Reshaping a minibinder around a tyrosine on an HPt domain

A tyrosine on one of the target's helices sat between two helices of the starting minibinder, with a cysteine and a pair of valines close by. The target was an HPt domain-containing protein from Chitinophaga, possibly just one domain of it, and the binder was 78 residues long. All structures and outcomes here are a model's predictions, unverified by experiment.

Target sequence: MSDALYQPRFEFDTRLDSSLYLTYEQNECYALVVFENYVASIQLKLAELEDAVSDKDVSKIDLLAHAHISTYNYVGLSHIAEIMREIRHRVNTYDWDHVKHLTEQARVQTEDASPIISQELERLQLFIKNNQL

Starting binder: GPLPGETPAQYHARLVWQARAQGARLLLKYADETDEPYTEAIVEEHARILHEEFPGLSLDELRALVREVHRVLAKVRN

This is the structural model for those sequences.
């Protein structure tokens, strides 16, 4: 294995927080995997959070929002990861109006990001095909 | 087996790349299903799963690869 620092060859979309990608020491294979995971799972994960909020299930909301922070950060949606952190803060003080608003905001921003993430995954797949195996 | 015109070194590099990606998928699935730490027992389990898919790589290579994947992705999770 090379121990050289990662030198980015793939140019990530500037609307995404790419600072996390530069810590992927090994290359674009990690980016491919985390984007695939996001696309495959985000709708179910968000629906689960929305259901927990509807049920006012504090512990489940806290658990799900905590788990979602990493999922959003991996693909550079750090602003949505911050919404997840704020949901955790507000649910612990039973601020249901805020929790509901933040959850709706996360849904809107997740949907707004969907074409960006899908396009980035397609660009990664093409890049890898053209440069790898 | 190797692709037409692929050298042994190129073939090995392609297998390593594919195994690294698959190791990352195993790690993300594990992290989604449990809060348990990623122990050496899990390293061995994941390396054996990868060895079934990539018999052209040694089990020692796959253990090292699985540890590397965990090390890299743990940095991002924080």
């Amino acid at each position: 294995m090379s121990d050289a620092l990662y030198q980015p060859r793939f140019e990530f979309d500037t609307r995404l927080d790419s600072s996390l990608y530069l810590t992927y020491e090994q290359n674009e294979c990690y980016a491919l995997v985390v984007f695939e995971n996001y696309v495959a799972s985000i709708q179910l994960k968000l629906a689960e959070l929305e259901d927990a909020v509807s049920d006012k299930d504090v512990s489940k909301i806290d658990l799900l929002a905590h788990a979602h922070i990493s999922t959003y950060n991996y693909v550079g949606l750090s602003h949505i990861a911050e919404i997840m952190r704020e949901i955790r803060h507000r649910v612990n003080t039973y601020d249901w109006d805020h929790v509901k608003h933040l959850t709706e905001q996360a849904r809107v921003q997740t949907e707004d990001a969907s074409p960006i993430i899908s396009q980035e995954l397609e660009r990664l797949q093409l890049f890898i095909k053209n440069n790898q195996l | 087996g190797p692709l037409p015109g692929e050298t042994p070194a190129q073939y090995h590099a392609r297998l390593v790349w594919q195994a690294r990606a698959q190791g990352a998928r195993l790690l993300l699935k594990y992290a989604d299903e449990t809060d348990e730490p990623y122990t050496e027992a899990i390293v061995e389990e994941h390396a054996r799963i990868l060895h079934e898919e990539f018999p052209g790589l040694s089990l020692d290579e796959l253990r090292a690869l699985v540890r590397e994947v965990h090390r890299v992705l743990a940095k991002v999770r924080n």

That tyrosine was the target's Y30, flanked by the binder's R20 and A24 from helix 1 and V69 and V72 from helix 3. Farther along helix 1, the binder's R25 and D32 formed salt bridges with the target's E36 and K45. A script made each variant from the incumbent, the best design so far. Substitutions always refer to the binder.

W17F+G56E was predicted to bind more strongly than the starting design. In helix 1, W17 had rested against the target's C29, L32, I128 and Q132. Phenylalanine kept C29 and I128 and traded the others for E28 and L133, so the smaller ring may have suited this largely nonpolar patch. Loop position 56 had no lasting target contact either way, though its contribution could not be separated. This variant became the incumbent.

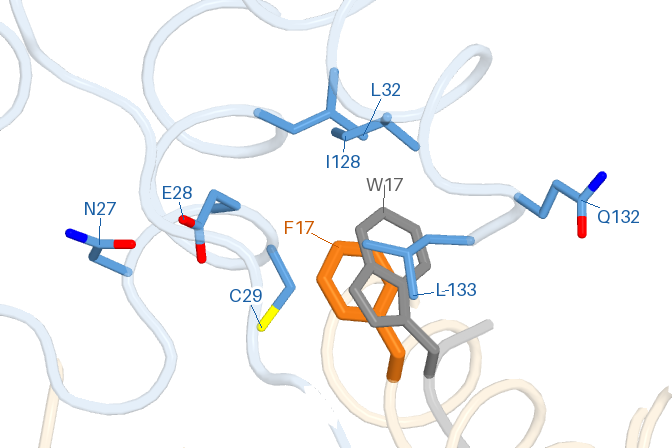
W17F beside the target's C29, L32, I128 and L133, with the old side chain in gray, the new one in orange and target residues in blue. Throughout, dashed lines are the polar contacts of just the one model drawn; the description keeps to bonds found in a majority of the models.

For L27F+E36D+V66G, the predicted outcome was essentially no change in affinity. None of the original side chains had engaged the target, and of their replacements only F27, in helix 1, grazed the target's Y74. The binder's E68 also settled against the target's Y30. These peripheral changes apparently mattered little, and the incumbent stayed.

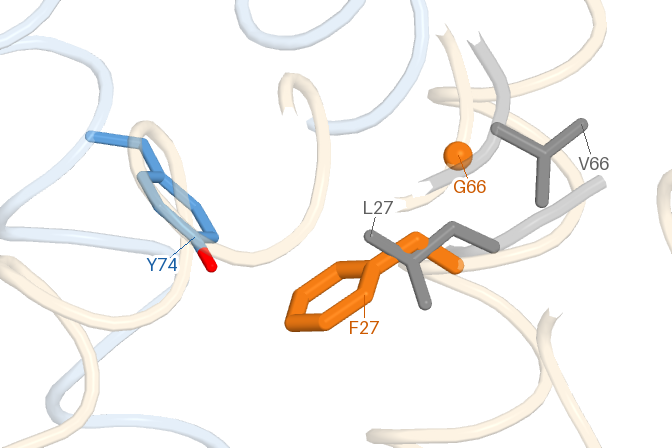
L27F and V66G, shown with the target's Y74.

The modelled grip of A21G+D32N+D35R loosened sharply. Neutral N32 replaced the salt bridge to the target's K45 with hydrogen bonds to N37 and K45, while loop residue R35 leaned on the target's L63, which aspartate had only brushed. G21 stayed in faint contact with the target's C29 and V33, but glycine tends to destabilize helices. That and the lost charge pair were both plausible costs.

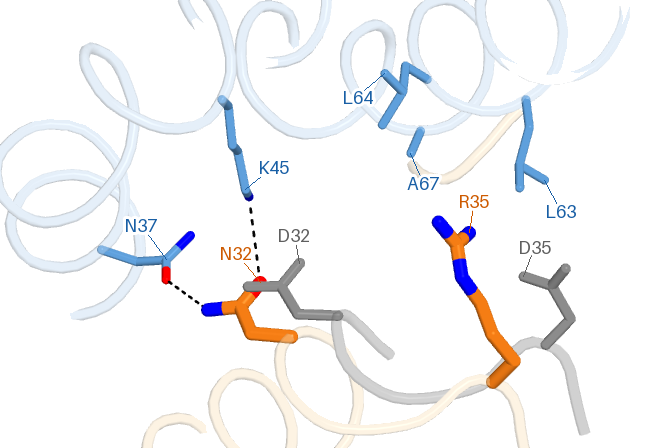
D32N and D35R near the target's N37, K45 and L63.

The computed outcome of L3M+R77I was no real change in binding. Both positions lay in loops near the binder's ends. Methionine met the target's Q132 as leucine had, and isoleucine skimmed the target's S70 and Y74 as arginine had. The binder's R14 gained a contact while L73 and V76 lost some packing, and the variant was not kept.

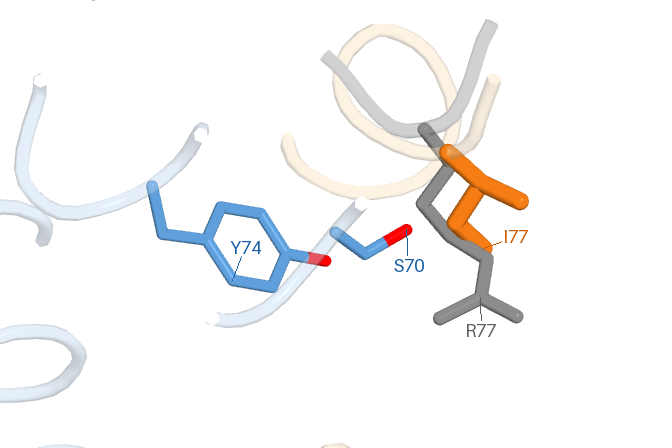
R77I next to the target's S70 and Y74.

Against the incumbent, A21F+A24L was predicted to be far weaker, and the model could not place it reliably. Both alanines faced the target from helix 1, A24 lying against the target's V33 and A21 just reaching C29 and V33. There was probably too little room for larger side chains where the helices approached so closely.

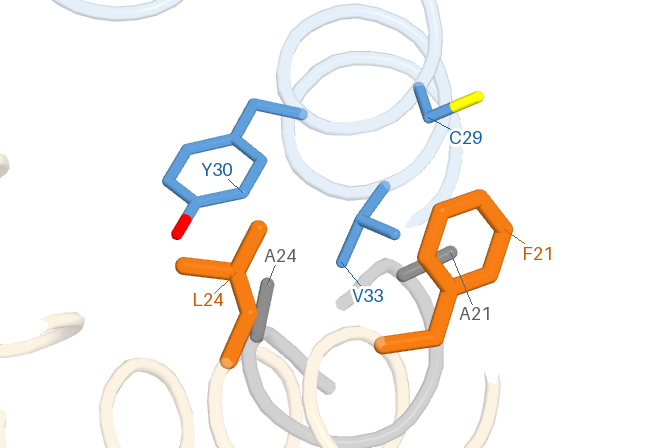
A21F and A24L with the target's C29, Y30 and V33.

For F17W+R25Q+L28F, the prediction was a large loss of affinity. The restored tryptophan regained the target's L32 but gave up E28 and I128. Q25 lost the salt bridge to the target's E36 and most of its hold on V33. F28 retained leucine's contacts with the target's V34, N37 and Y74 and added V33. The missing charge pair was one likely cause among three simultaneous changes.

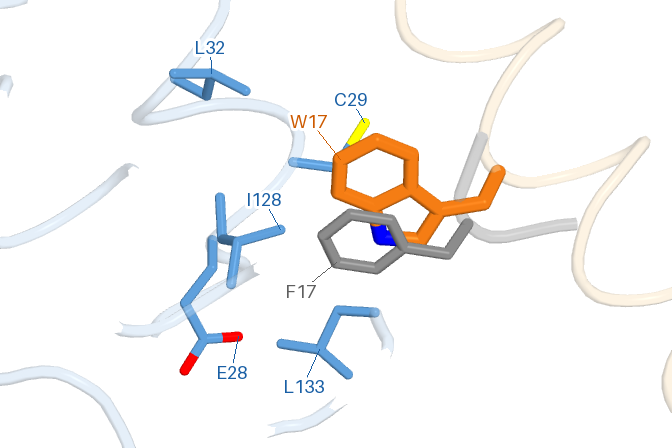
F17W among the target's E28, C29, L32, I128 and L133.

With R25K+D35W, the predicted grip slackened greatly. Lysine preserved both the contact with the target's V33 and the salt bridge to its E36. W35 lay against the target's A67, whereas aspartate had grazed L63, and the binder's F17 slipped off the target's E28. These modest shifts did not explain so large a drop.

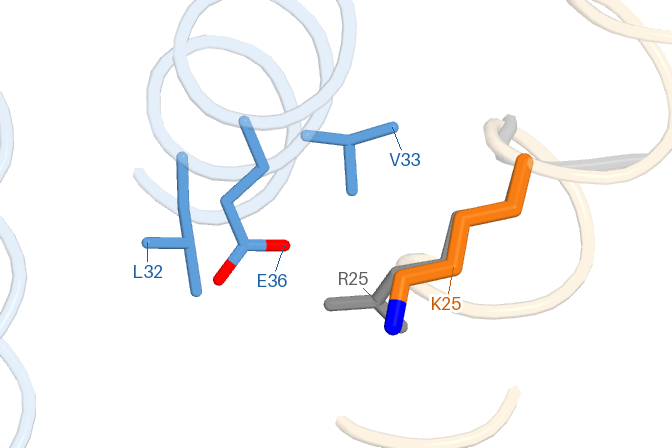
R25K beside the target's L32, V33 and E36.

L3Y+R14F+V72Q resulted in a loss of computed binding. The new aromatics at 3 and 14 let go of the target's Q132 and L133, respectively. In helix 3, V72 had nestled among the target's Y24, E25 and Y30, but polar glutamine kept only Y30. The binder's F17 and V76 also shed contacts, and a new hydrogen bond from its N78 to the target's H66 apparently could not compensate.

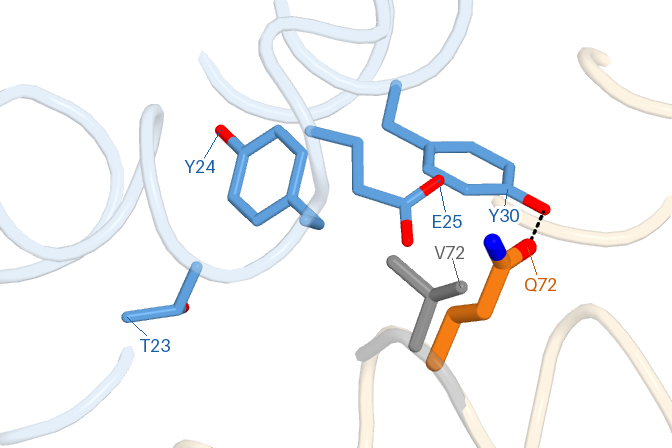
V72Q with the target's T23, Y24, E25 and Y30.

Q18E+L27F+E45R came out stronger than the incumbent in the prediction and replaced it, carrying W17F+G56E along. The contacts offered little explanation. Position 18 lost a faint touch on the target's L133, F27 again grazed the target's Y74, and position 45, in helix 2, stayed clear of the interface. The binder's R14 and F17 even lost some packing. An effect on the binder's own fold or charge distribution was possible.

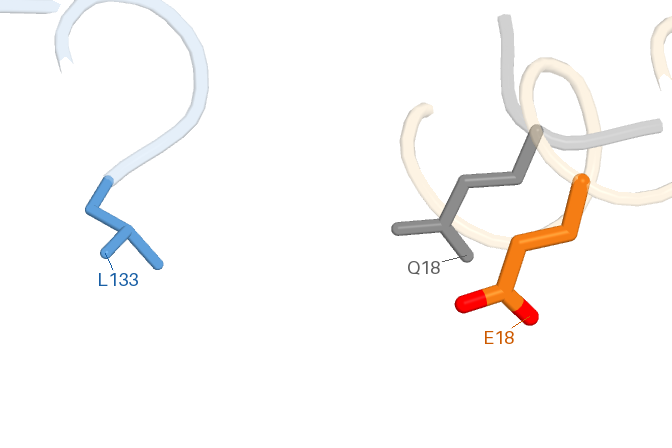
Q18E near the target's L133.

For G1N+F17R+L57I, the model predicted a loss of affinity. Loop positions 1 and 57 remained away from the target. F17 had covered the target's C29 and I128, whereas arginine only brushed C29 and L133, and the binder's R25 came off the target's V33. A flexible, charged side chain was probably a poor substitute for a ring on this patch.

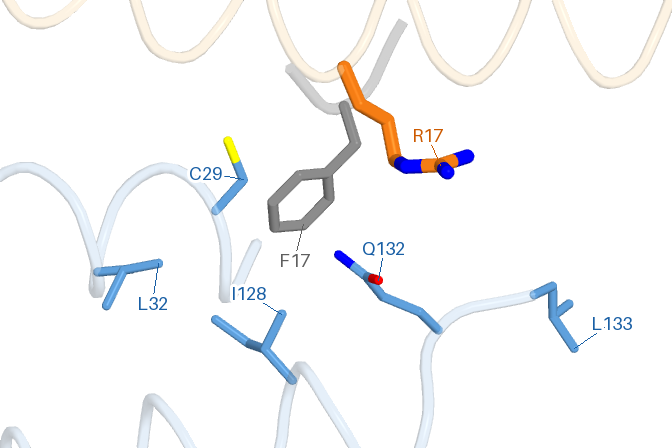
F17R facing the target's C29, I128 and L133.

The grip of A13M+D32N also loosened in the model. Position 13, in helix 1, had no persistent target contact before or after. At 32, the salt bridge to the target's K45 again became a hydrogen bond. Asparagine is about the size of aspartate but uncharged, so this second decline with D32N suggested that the charge mattered, although neither variant tested it alone.

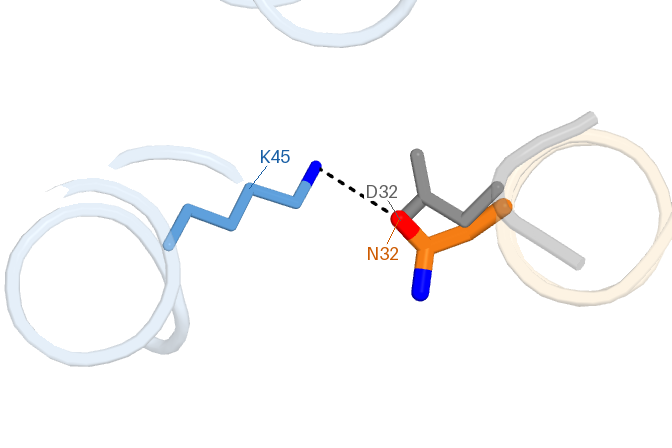
D32N opposite the target's K45.

The predicted outcome of R20D+R77E was a severe loss of binding, with no dependable placement on the target. R20 had laid its long side chain across the target's C29 and Y30, a reach that aspartate lacks. Position 77 had only marginal contacts and had tolerated isoleucine, making R20D the likelier culprit, though reversing two charges near an acidic target may also have hurt.

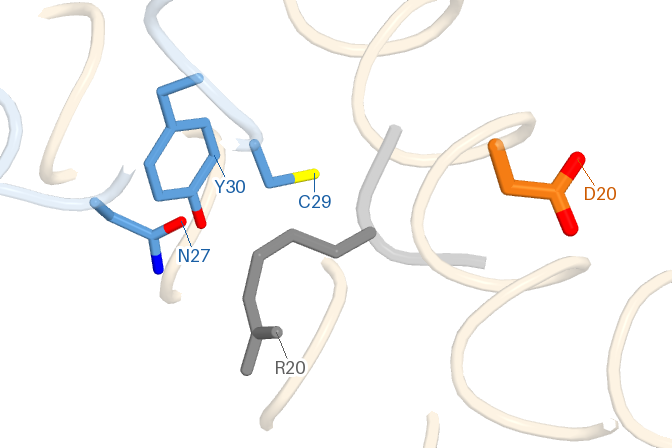
R20D laid onto the incumbent's pose, with the target's N27, C29 and Y30.

Compared with the incumbent, R25P+V72L+L73T was far weaker by prediction, and its position on the target was uncertain. Proline removed the charge that had paired with the target's E36 and probably distorted helix 1. In helix 3, V72 had touched the target's Y24 and Y30, and L73 its Y30 and Y74. Reshaping one and shortening the other may have spoiled that fit too.

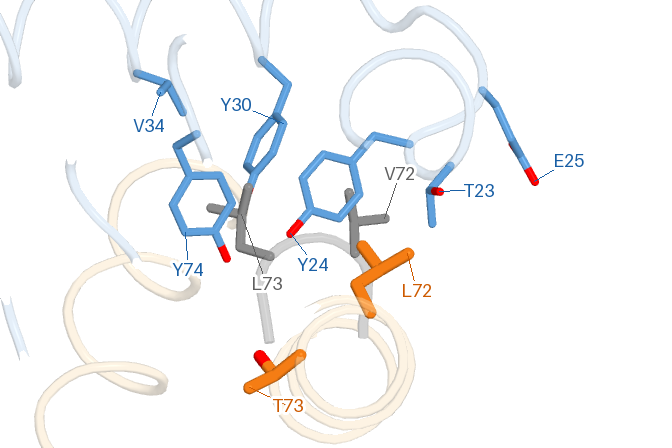
V72L and L73T among the target's Y24, Y30, V34 and Y74.

For R25E+L73Y, predicted affinity fell steeply. E25 put a negative charge beside the target's E36, where the salt bridge had been. Y73 kept leucine's contacts, reached the target's Y24 and V34, and hydrogen bonded to the backbone of its Y30, while the binder's A24 lost Y30. Charge repulsion may have outweighed these additions, or the larger ring may have pried the helices apart.

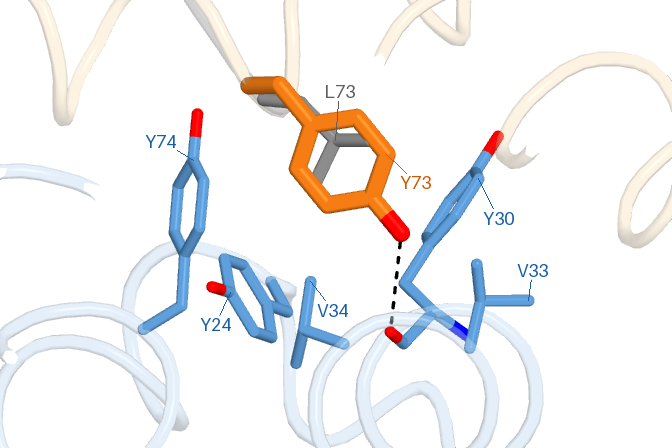
L73Y with the target's Y24, Y30, V34 and Y74.

The computed grip of R20M+A21K+R71N loosened markedly. M20 held the target's Y30 but lost C29, and N71, in helix 3, gave up a salt bridge to the target's E25. K21 pressed on the target's C29 and V33, which alanine had scarcely reached. The binder's F17, A24 and R25 all lost packing, as though lysine had wedged helix 1 away.

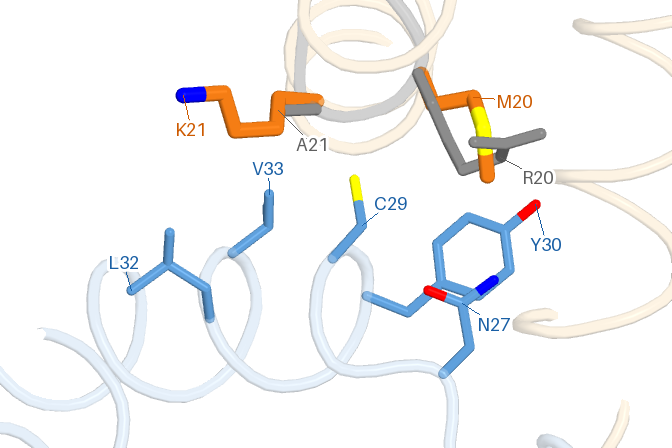
R20M and A21K beside the target's C29, Y30 and V33.

F17L+L28Y brought a large loss of predicted binding, and the model found no trustworthy arrangement for the complex. Leucine removed the ring that had met the target's C29 and I128. Tyrosine put a larger, more polar group where L28 had fitted among the target's V34, N37 and Y74. As with F28 earlier, crowding was plausible but not isolated.

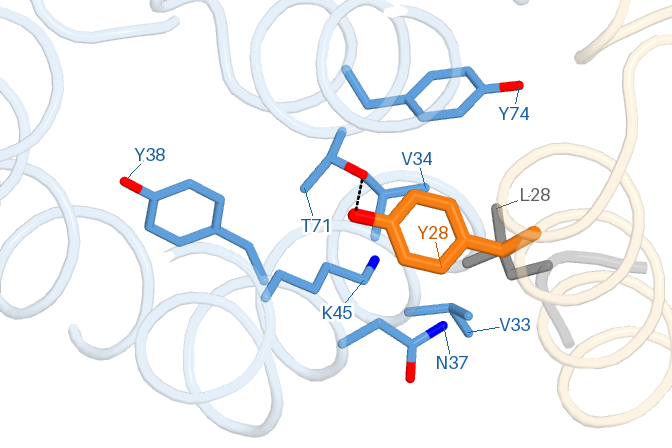
L28Y surrounded by the target's V34, N37 and Y74.

Set against the incumbent, F17R+E68K+V72I was predicted to be much weaker. R17 left the target's C29 and I128 and merely skimmed L133. K68, in helix 3, exchanged a hydrogen bond to the target's Y30 for a salt bridge to its E25, which I72 also reached while keeping valine's contacts. The binder's R20 lost the target's C29, and A24 and L73 both lost Y30, suggesting that the packing around the tyrosine had come apart.

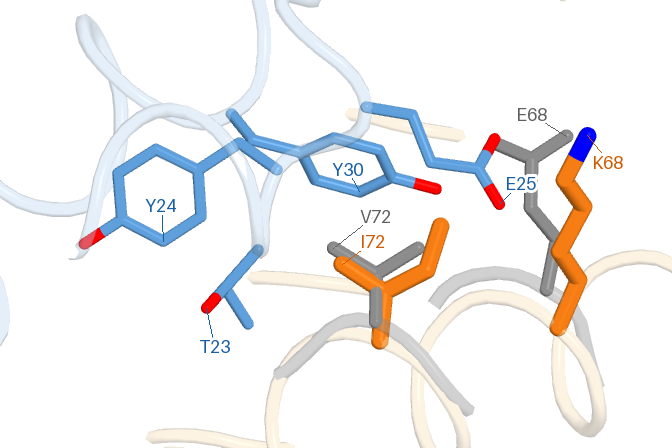
V72I and E68K near the target's Y24, E25 and Y30.

The best design overall was therefore W17F+G56E+Q18E+L27F+E45R. It had a confidently modelled interface and was predicted to bind more strongly than the starting design.

Final binder: GPLPGETPAQYHARLVFEARAQGARLFLKYADETDEPYTEAIVERHARILHEEFPELSLDELRALVREVHRVLAKVRN

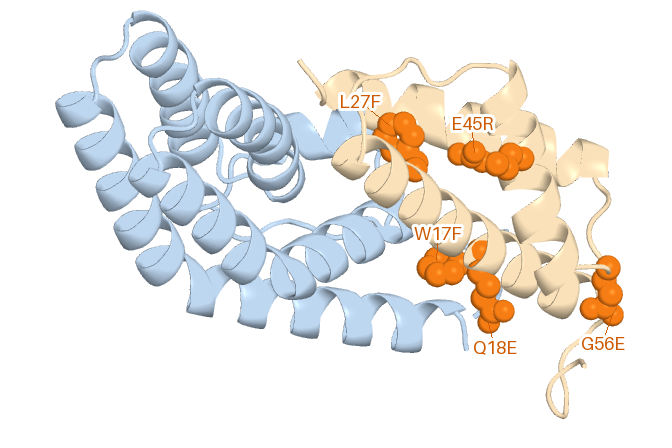
The final complex, with the target in pale blue, the binder in pale orange and the side chains that differ from the start as orange spheres.

Although substitutions always came in groups, the predictions favored a consistent picture. The target's Y30 was enclosed by the binder's long R20, small A24 and aliphatic V69, V72 and L73, with a hydrogen bond from E68. The binder's L28, L73 and V76 gathered around the target's Y74, and phenylalanine at 17 appeared to suit the target's C29 and I128. Complementary charges bordered this core, with the binder's R25, D32 and R71 facing the target's E36, K45 and E25, respectively.

The predictions favored keeping alanine at binder positions 21 and 24, leucine at 28 and 73, valine at 72, and arginine at 20 and 25. They argued against a charge at 17, an acid facing the target's E36, a neutral residue at 32, bulky side chains at 35, and glycine or proline within helix 1. Above all, they favored a close fit of compact side chains around the target's tyrosines over bigger ones that merely touched more.